# Mutating a minibinder against archaeal ribosomal protein uL6

The target is the large ribosomal subunit protein uL6 from Archaea.

Target sequence: MKDLSLEIEIPEKTQAVIEKGIVLIKGPKGELKRKLVDPKIKIEVKDNKIGISSKEAKRNYKRVIGTFRAHINNMIHGVNQGYTYKLKVCSGHFPMSVKLEGKKLVIKNFLGEKIPREAKILDNVKVELQGDLIILEGLDRETVGQTAGNIELATRITNRDRRIFQDGIYIIDKSEGVAK

Starting binder sequence: GEELERQLYRRQEAIHLEFERKVMQLERDFKEENGDDFTPDAVNAYEDERVAINLEFHSNMQQLIADYKAAQ

The predicted pose of the binder on its target:
């Protein structure tokens, strides 16, 4: 039985700092930090690499190491390239009005409804409205993805006549994940 | 004509029902495999599948609209 370990290369123009379980990743587009702590998992920076290891090759430790690696890879990608999600505003008979109001997206006239629908825009997510396209950008994949989900959920039809078929706001594109 | 419009409506309904079926199945599969554990890899896989389902739905609806216009 051998120890589990993974290494992540730190790209050019990227810096990683680990302190008390907090991983800080700095890159050209900004910085991200995340608490990645498990009693049996060690994260360290050495020789321009981030090492994630444990003393035991148990199944649950392998899962946690993989999760930490995925978070760190997302952070590295985020501070270098950023994350973009694109949503399409699909209207039928009732043209939707979509406006950004502070930290929420306000959707009027969905299926002719008089009460607007709203979606929370999480912190550090940039919203751009281009006709029937909504573009979300940010460094943190989780906040951008969750914001995209909030918007899509806001137009989920609960109990309406299904004869209004395409109306809604749908995620149609996203940045690919960086997995190795 | 009137028959064309009825066919259009039935096709629209079929496309919508299949879309809902796929989304519901994806949600069930995600819950069964992951419970409440939202690891980055699980979320990425879910999102990839959701985008694929959404694109198929949009493509089918656009094709339906094109077929209707061509038949007029």
């Amino acid at each position: 039985m051998k120890d589990l370990s993974l290494e992540i290369e730190i790209p050019e123009k990227t810096q990683a700092v680990i302190e008390k379980g907090i991983v800080l990743i700095k890159g050209p587009k900004g910085e991200l930090k995340r608490k990645l702590v498990d009693p049996k998992i060690k994260i360290e920076v050495k020789d321009n690499k981030i090492g994630i290891s444990s003393k035991e090759a148990k199944r649950n430790y392998k899962r946690v190491i993989g999760t930490f690696r995925a978070h760190i890879n997302n952070m590295i990608h985020g501070v270098n390239q950023g994350y973009t999600y694109k949503l399409k505003v699909c209207s039928g008979h009732f043209p939707m009005s979509v406006k950004l109001e502070g930290k929420k997206l306000v959707i009027k006239n969905f299926l002719g409804e008089k009460i607007p629908r709203e979606a929370k825009i999480l912190d550090n997510v940039k919203v751009e409205l281009q006709g029937d396209l909504i573009i979300l950008e940010g460094l943190d994949r989780e906040t951008v993805g969750q914001t995209a989900g909030n918007i899509e959920l806001a137009t989920r039809i609960t109990n309406r006549d299904r004869r209004i078929f395409q109306d809604g706001i749908y995620i149609i594109d996203k940045s690919e994940g960086v997995a190795k | 004509g009137e028959e064309l419009e009825r066919q259009l409506y039935r096709r629209q309904e079929a496309i919508h029902l299949e879309f809902e079926r796929k989304v519901m199945q994806l949600e069930r599969d995600f819950k069964e495999e992951n419970g409440d554990d939202f690891t980055p890899d699980a979320v990425n896989a879910y999102e990839d599948e959701r985008v694929a389902i959404n694109l198929e739905f949009h493509s089918n609806m656009q094709q339906l609209i094109a077929d209707y216009k061509a038949a007029q």

All structures and binding outcomes here are computed predictions, not measurements.

## Helix 2 and the target's strands

The binder's Gln62, on helix 2, only grazes target Gln166. Is Gln62Asp likely to hurt the interaction?

Prediction: No, it should help, and this mutant becomes the working design. Asp62 has no lasting target contact. On binder helix 1, Glu13 gains contact with target Ile164 and His16 with target Arg163, while Glu20 loses its salt bridge to target Arg162. The contacts at position 62 do not explain the gain.

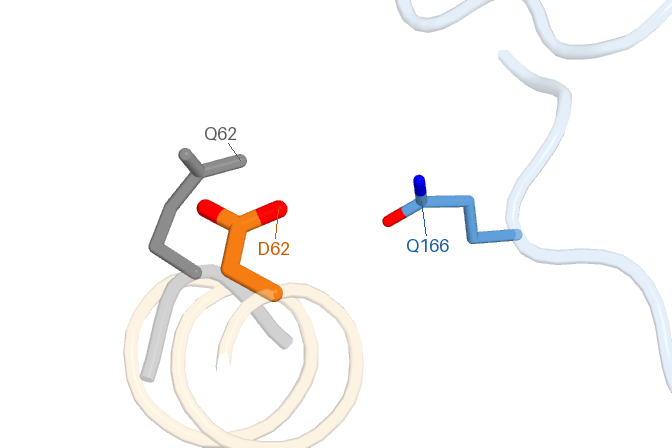
Gln62Asp near target Gln166, with the old side chain gray, the new one orange and target residues blue. The close-ups each come from a single predicted structure, whose polar contacts are dashed; a bond that most other predictions lack is treated as absent in the text.

The binder's Val51 rests against target Ile171 and Ile172. True or false: the Val51Ile mutant and the working design bind about equally?

Prediction: False; the mutant binds better and is kept. Ile51 retains both contacts and also reaches target Asp173 and Lys174, while the backbone of binder Asn44 gains a hydrogen bond to that lysine. The extra carbon probably fills space that valine leaves open.

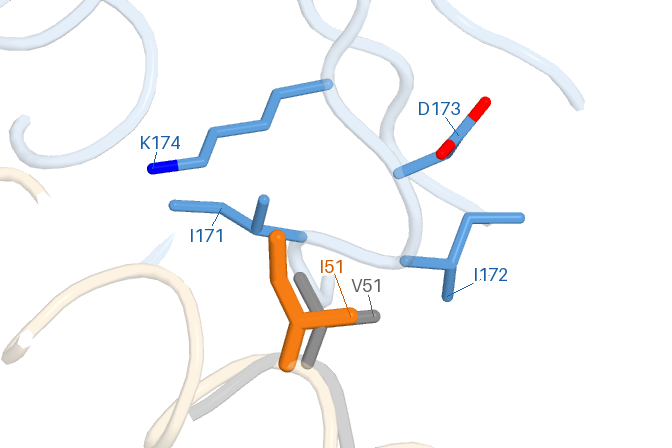
Val51Ile with target Ile171, Ile172, Asp173 and Lys174.

Further along binder helix 2, His58 lies against target Cys90 and Tyr170, while Ile65 has no regular partner. With His58Leu and Ile65Lys, does the binder hold on any differently?

Prediction: Yes, it holds on better, and both mutations carry forward. Leu58 meets the same two residues, and Lys65 finds no steady partner. Leucine may suit this largely nonpolar patch better than histidine, but neither mutation is tested alone.

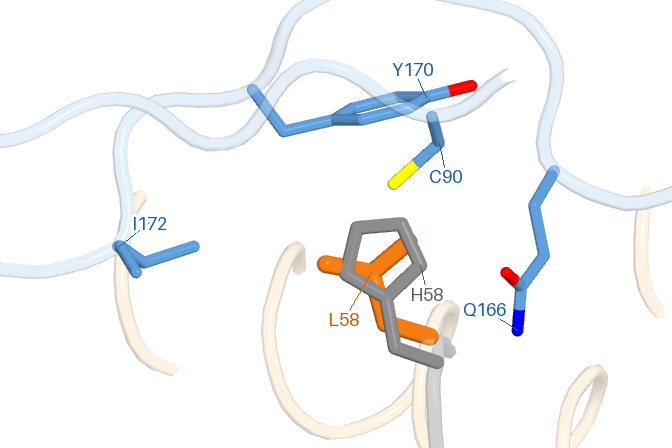
His58Leu with target Cys90, Gln166, Tyr170 and Ile172.

The binder's Leu58 now covers target Cys90 and Tyr170. Is Leu58Glu a gain, a loss or neutral for binding?

Prediction: A large loss, so leucine stays. Glu58 gives up both contacts and only brushes target Lys88 and Ile172. A carboxylate is costly to remove from water, which probably makes it a poor fit for this patch.

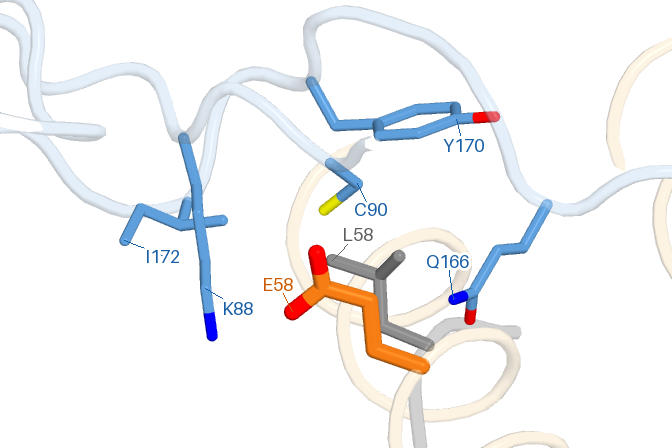
Leu58Glu with target Lys88, Cys90, Tyr170 and Ile172.

Asp37, in the binder's loop, forms a salt bridge with target Arg63, and binder Ile51 spans target Ile171 to Lys174. Are Asp37Glu and Ile51Glu together likely to hurt?

Prediction: Yes, badly, and the mutant is dropped. Glu37 loses the bridge. Glu51 touches only target Ile172 and Asp173, placing two negative charges close together. Repulsion and lost packing are plausible causes, though the loop mutation may contribute.

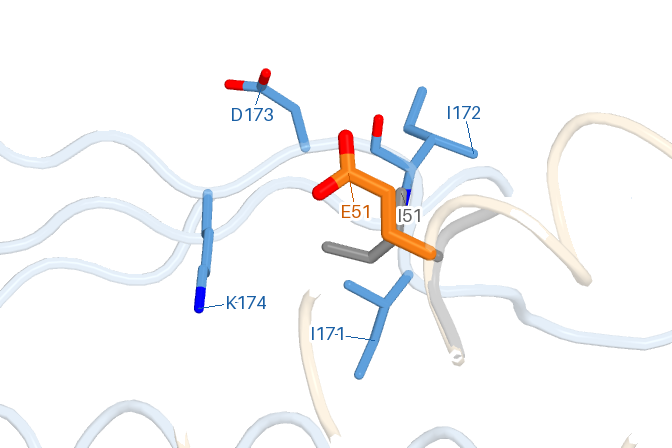
Ile51Glu with target Ile171, Ile172, Asp173 and Lys174.

The binder's Asn54 hydrogen-bonds to target Glu152 and the backbone of target Ile171. It also touches target Tyr170, as does binder Leu58, which reaches target Cys90 too. True or false: Asn54Ile with Leu58Val leaves binding about equal?

Prediction: False; binding is far worse, and neither is kept. Ile54 still touches target Tyr170 but cannot make those hydrogen bonds, and the shorter Val58 trades its partners for target Lys88. Either loss could account for the result.

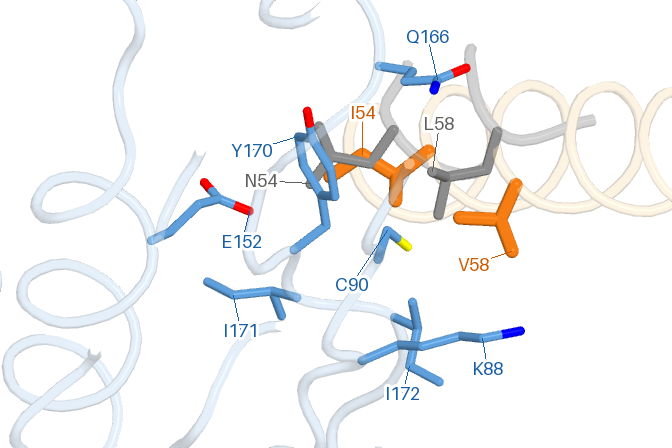
Asn54Ile and Leu58Val with target Lys88, Cys90, Glu152, Tyr170 and Ile171.

## Helix 2 and the target's helices

Pro40, at the start of binder helix 2, sits against target Ala70 and His71, while binder Glu20 has no steady contact. With Glu20Lys and Pro40Arg, does the binder's hold change?

Prediction: Yes, it weakens greatly, and the working design stands. Lys20 remains unpaired, while Arg40 loses proline's contacts and approaches target Arg141. Repulsion between the arginines is a reasonable suspect, although the pair does not isolate it.

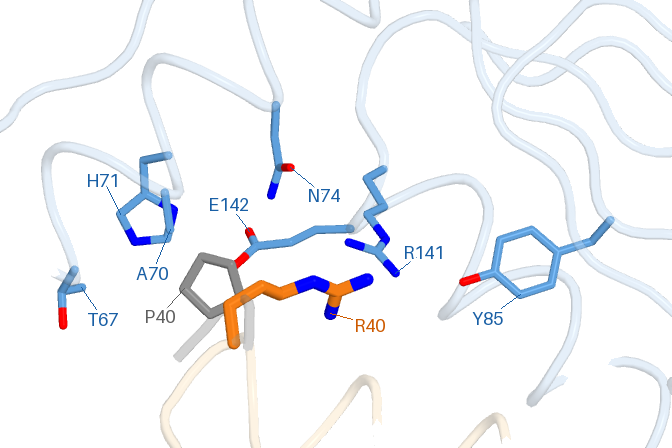
Pro40Arg with target Ala70, His71 and Arg141.

The binder's Arg50 forms a salt bridge with target Glu152. Is Arg50Phe a gain, a loss or neutral?

Prediction: Neutral, so arginine stays. Phe50 lies against target Glu152 and Ile171, and this packing may make up for the missing charge pair.

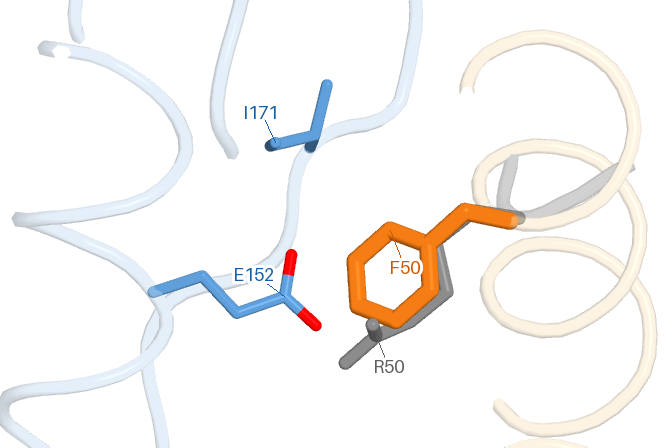
Arg50Phe with target Glu152 and Ile171.

The binder's Asp48 and Arg50 pair with target Lys174 and Glu152, respectively. Would Asp48Pro with Arg50Gln hurt the interaction?

Prediction: Yes, severely, and both are discarded. The two salt bridges vanish, along with the backbone hydrogen bond from binder Asn44, and Pro48 merely skims target Glu176. Since Arg50Phe tolerates losing one of these bridges, distortion of the helix by proline is a plausible, unproven cause.

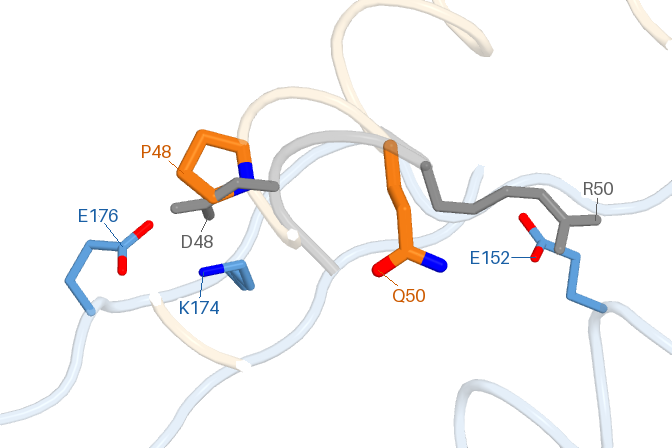
Asp48Pro and Arg50Gln with target Glu152, Lys174 and Glu176.

## Helix 1 and the target's loop

Gln12, on binder helix 1, scarcely reaches target Ile164, and binder Asp37 pairs with target Arg63. True or false: a mutant with Gln12Leu and Asp37Glu binds about as well as the working design?

Prediction: False; it binds better and becomes the working design. Leu12 nestles against target Arg162, Arg163, Ile164 and Phe165, and the binder's Leu8 and Lys65 join it on that phenylalanine. Glu37 keeps the salt bridge this time. Broader nonpolar packing seems the likelier explanation, but the credit cannot be divided.

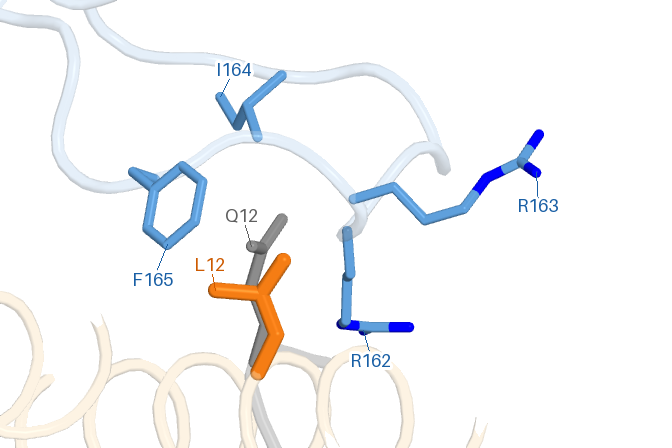
Gln12Leu with target Arg162, Arg163, Ile164 and Phe165.

The binder's Leu12 covers that target loop, and its Leu58 now touches target Cys90, Gln166 and Tyr170. If we swap in Leu12Ile and Leu58Ile, does the binder hold on differently?

Prediction: Not really, so both leucines stay. Ile12 retains only target Phe165, and Ile58 retains target Cys90 and Tyr170. New salt bridges from binder Glu13 and Glu20 to target Arg160 may offset the reduced packing.

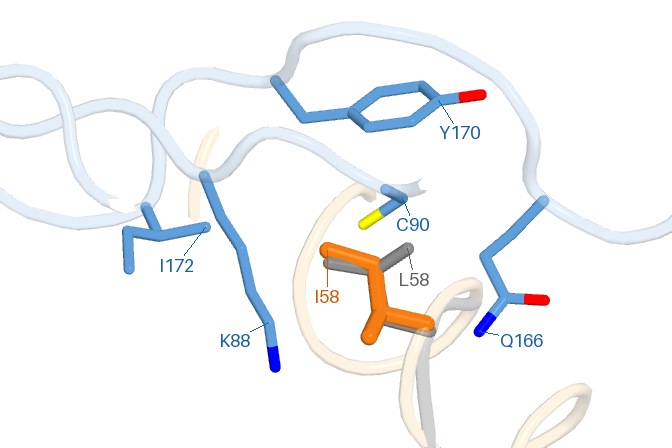
Leu58Ile with target Cys90, Gln166 and Tyr170.

The binder's His16 leans on target Arg162 and hydrogen-bonds to the backbone of target Ile164, while binder Glu37 pairs with target Arg63. Is His16Phe with Glu37Asn a gain, a loss or neutral?

Prediction: A loss, and neither is kept. Phe16 only grazes target Phe165, and Asn37 hardly meets target Arg63. The binder's Leu8, Tyr9 and Leu58 each lose a contact, though its Glu27 gains a salt bridge to target Arg156. Removing histidine's hydrogen bond, the loop's charge or both may be responsible.

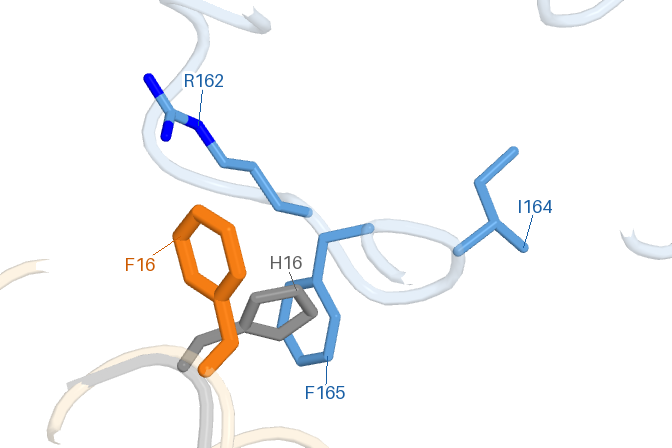
His16Phe with target Arg162, Ile164 and Phe165.

## Polar contacts along helix 2

The binder's Glu47 hydrogen-bonds to target Tyr85 and forms a salt bridge with target Lys174. Is Glu47Asp likely to hurt?

Prediction: No, the interaction probably stays the same, and glutamate is retained. Asp47 keeps the hydrogen bond and moves its bridge to target Arg141, while binder Leu12 and Asn44 each lose a contact. With two positive partners nearby, either acid appears to serve.

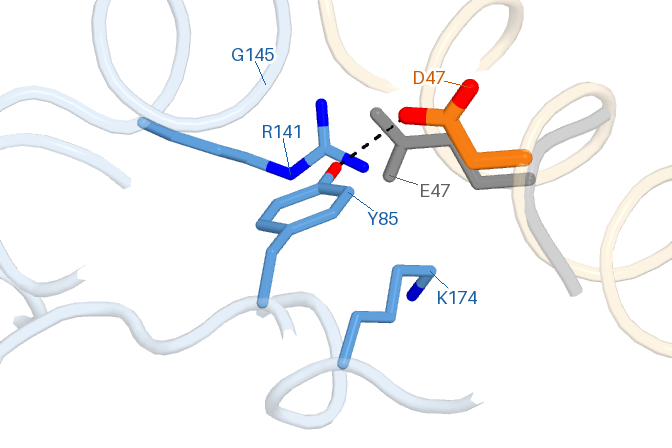
Glu47Asp with target Tyr85, Arg141 and Lys174.

The binder's Asn44 hydrogen-bonds to target Arg141 and Lys174, while Leu17, on binder helix 1, has no regular contact. True or false: Leu17Phe with Asn44Ser leaves binding about equal?

Prediction: True, and the working design is unchanged. Phe17 just brushes target Arg162. Ser44 lacks asparagine's packing against target Arg141 but preserves the hydrogen bonds, which may be what matters here.

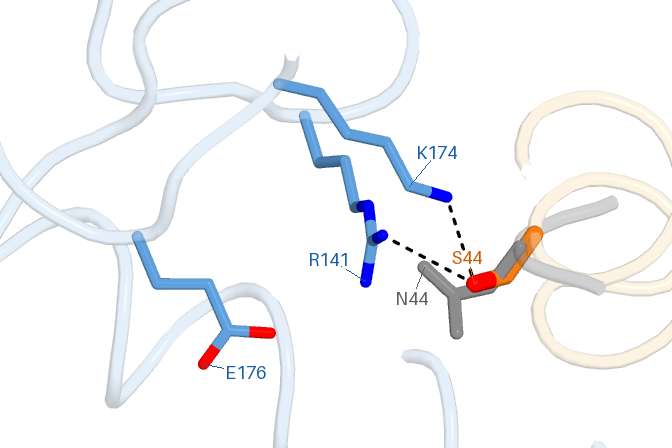
Asn44Ser with target Arg141, Lys174 and Glu176.

The binder's Lys65 now lies along target Phe165 and hydrogen-bonds to target Gln166. Does Lys65Asn alter the binder's hold?

Prediction: Yes, it loosens, so lysine stays. Asn65 still touches the phenylalanine but loses the hydrogen bond, probably because it is too short to reach.

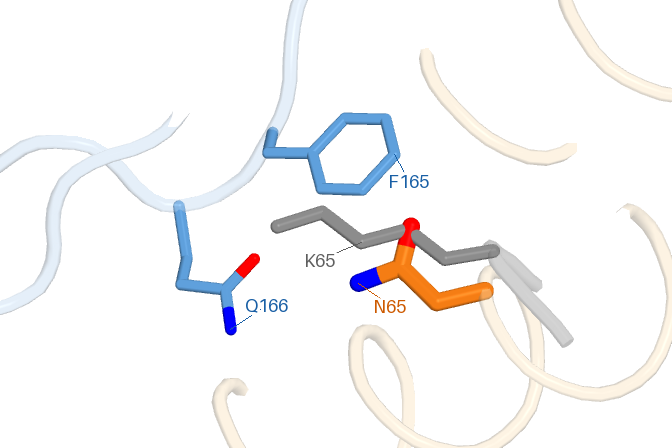
Lys65Asn with target Phe165 and Gln166.

The binder's Asn44 links target Arg141 and Lys174 through hydrogen bonds. Is Asn44Lys a gain, a loss or neutral?

Prediction: A loss, so asparagine stays. Lys44 makes only glancing contact with target Arg141, Lys174 and Glu176. Unlike those of asparagine and serine, its charged side chain cannot accept hydrogen bonds, and it is probably unwelcome between two positive residues.

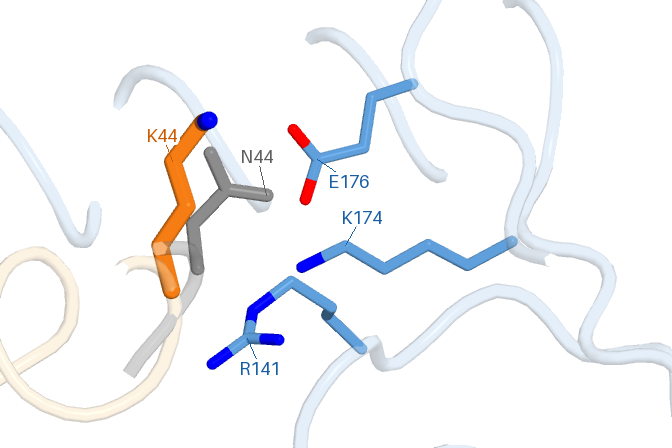
Asn44Lys with target Arg141, Lys174 and Glu176.

The binder's Leu12 spans target Arg162 to Phe165, and its Arg50 pairs with target Glu152. Are Leu12Ile and Arg50Tyr together likely to hurt?

Prediction: No, binding should stay about the same, and neither is adopted. Ile12 again touches only target Phe165. Tyr50 rests on target Glu152 and hydrogen-bonds to both it and target Arg156, perhaps standing in for the salt bridge.

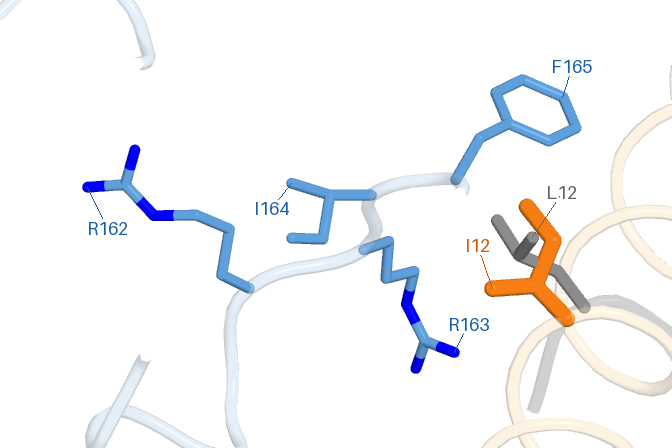
Leu12Ile with target Arg162, Arg163, Ile164 and Phe165.

## The whole interface

The best design carries Gln12Leu, Asp37Glu, Val51Ile, His58Leu, Gln62Asp and Ile65Lys. It is predicted to bind far better than the starting binder, with a confidently modelled interface.

Final binder sequence: GEELERQLYRRLEAIHLEFERKVMQLERDFKEENGDEFTPDAVNAYEDERIAINLEFLSNMDQLKADYKAAQ

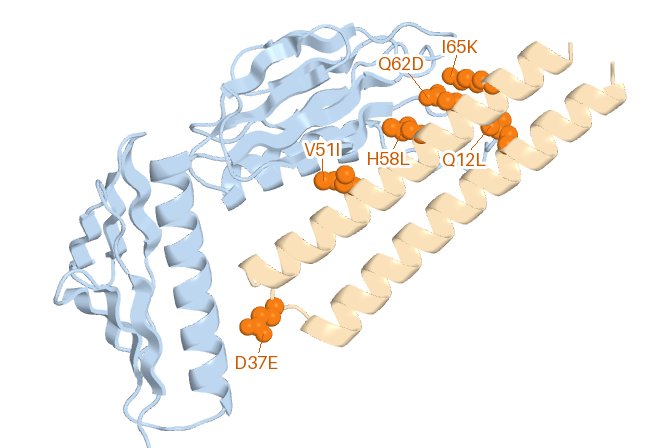
The final complex, with the target pale blue, the binder pale orange and side chains that differ from the start as orange spheres.

The predictions favor nonpolar side chains at three binder positions: isoleucine at 51 against target Ile171 to Lys174, leucine at 58 against target Cys90 and Tyr170, and leucine at 12 against the loop around target Phe165. Isoleucine appears acceptable at 12 and 58.

Around these, they favor a small hydrogen-bond acceptor at binder position 44, an acid at 47, and lysine over asparagine at 65 to reach target Gln166. Binder position 50 accepts arginine or an aromatic ring. The binder's His16, Pro40, Asp48, Asn54 and an acid at 37 look worth keeping, though that evidence comes only from paired mutations.

The predictions disfavor glutamate at binder position 58 and lysine at 44. Less certainly, they also argue against glutamate at 51 beside target Asp173, arginine at 40 near target Arg141, and proline at 48 within helix 2.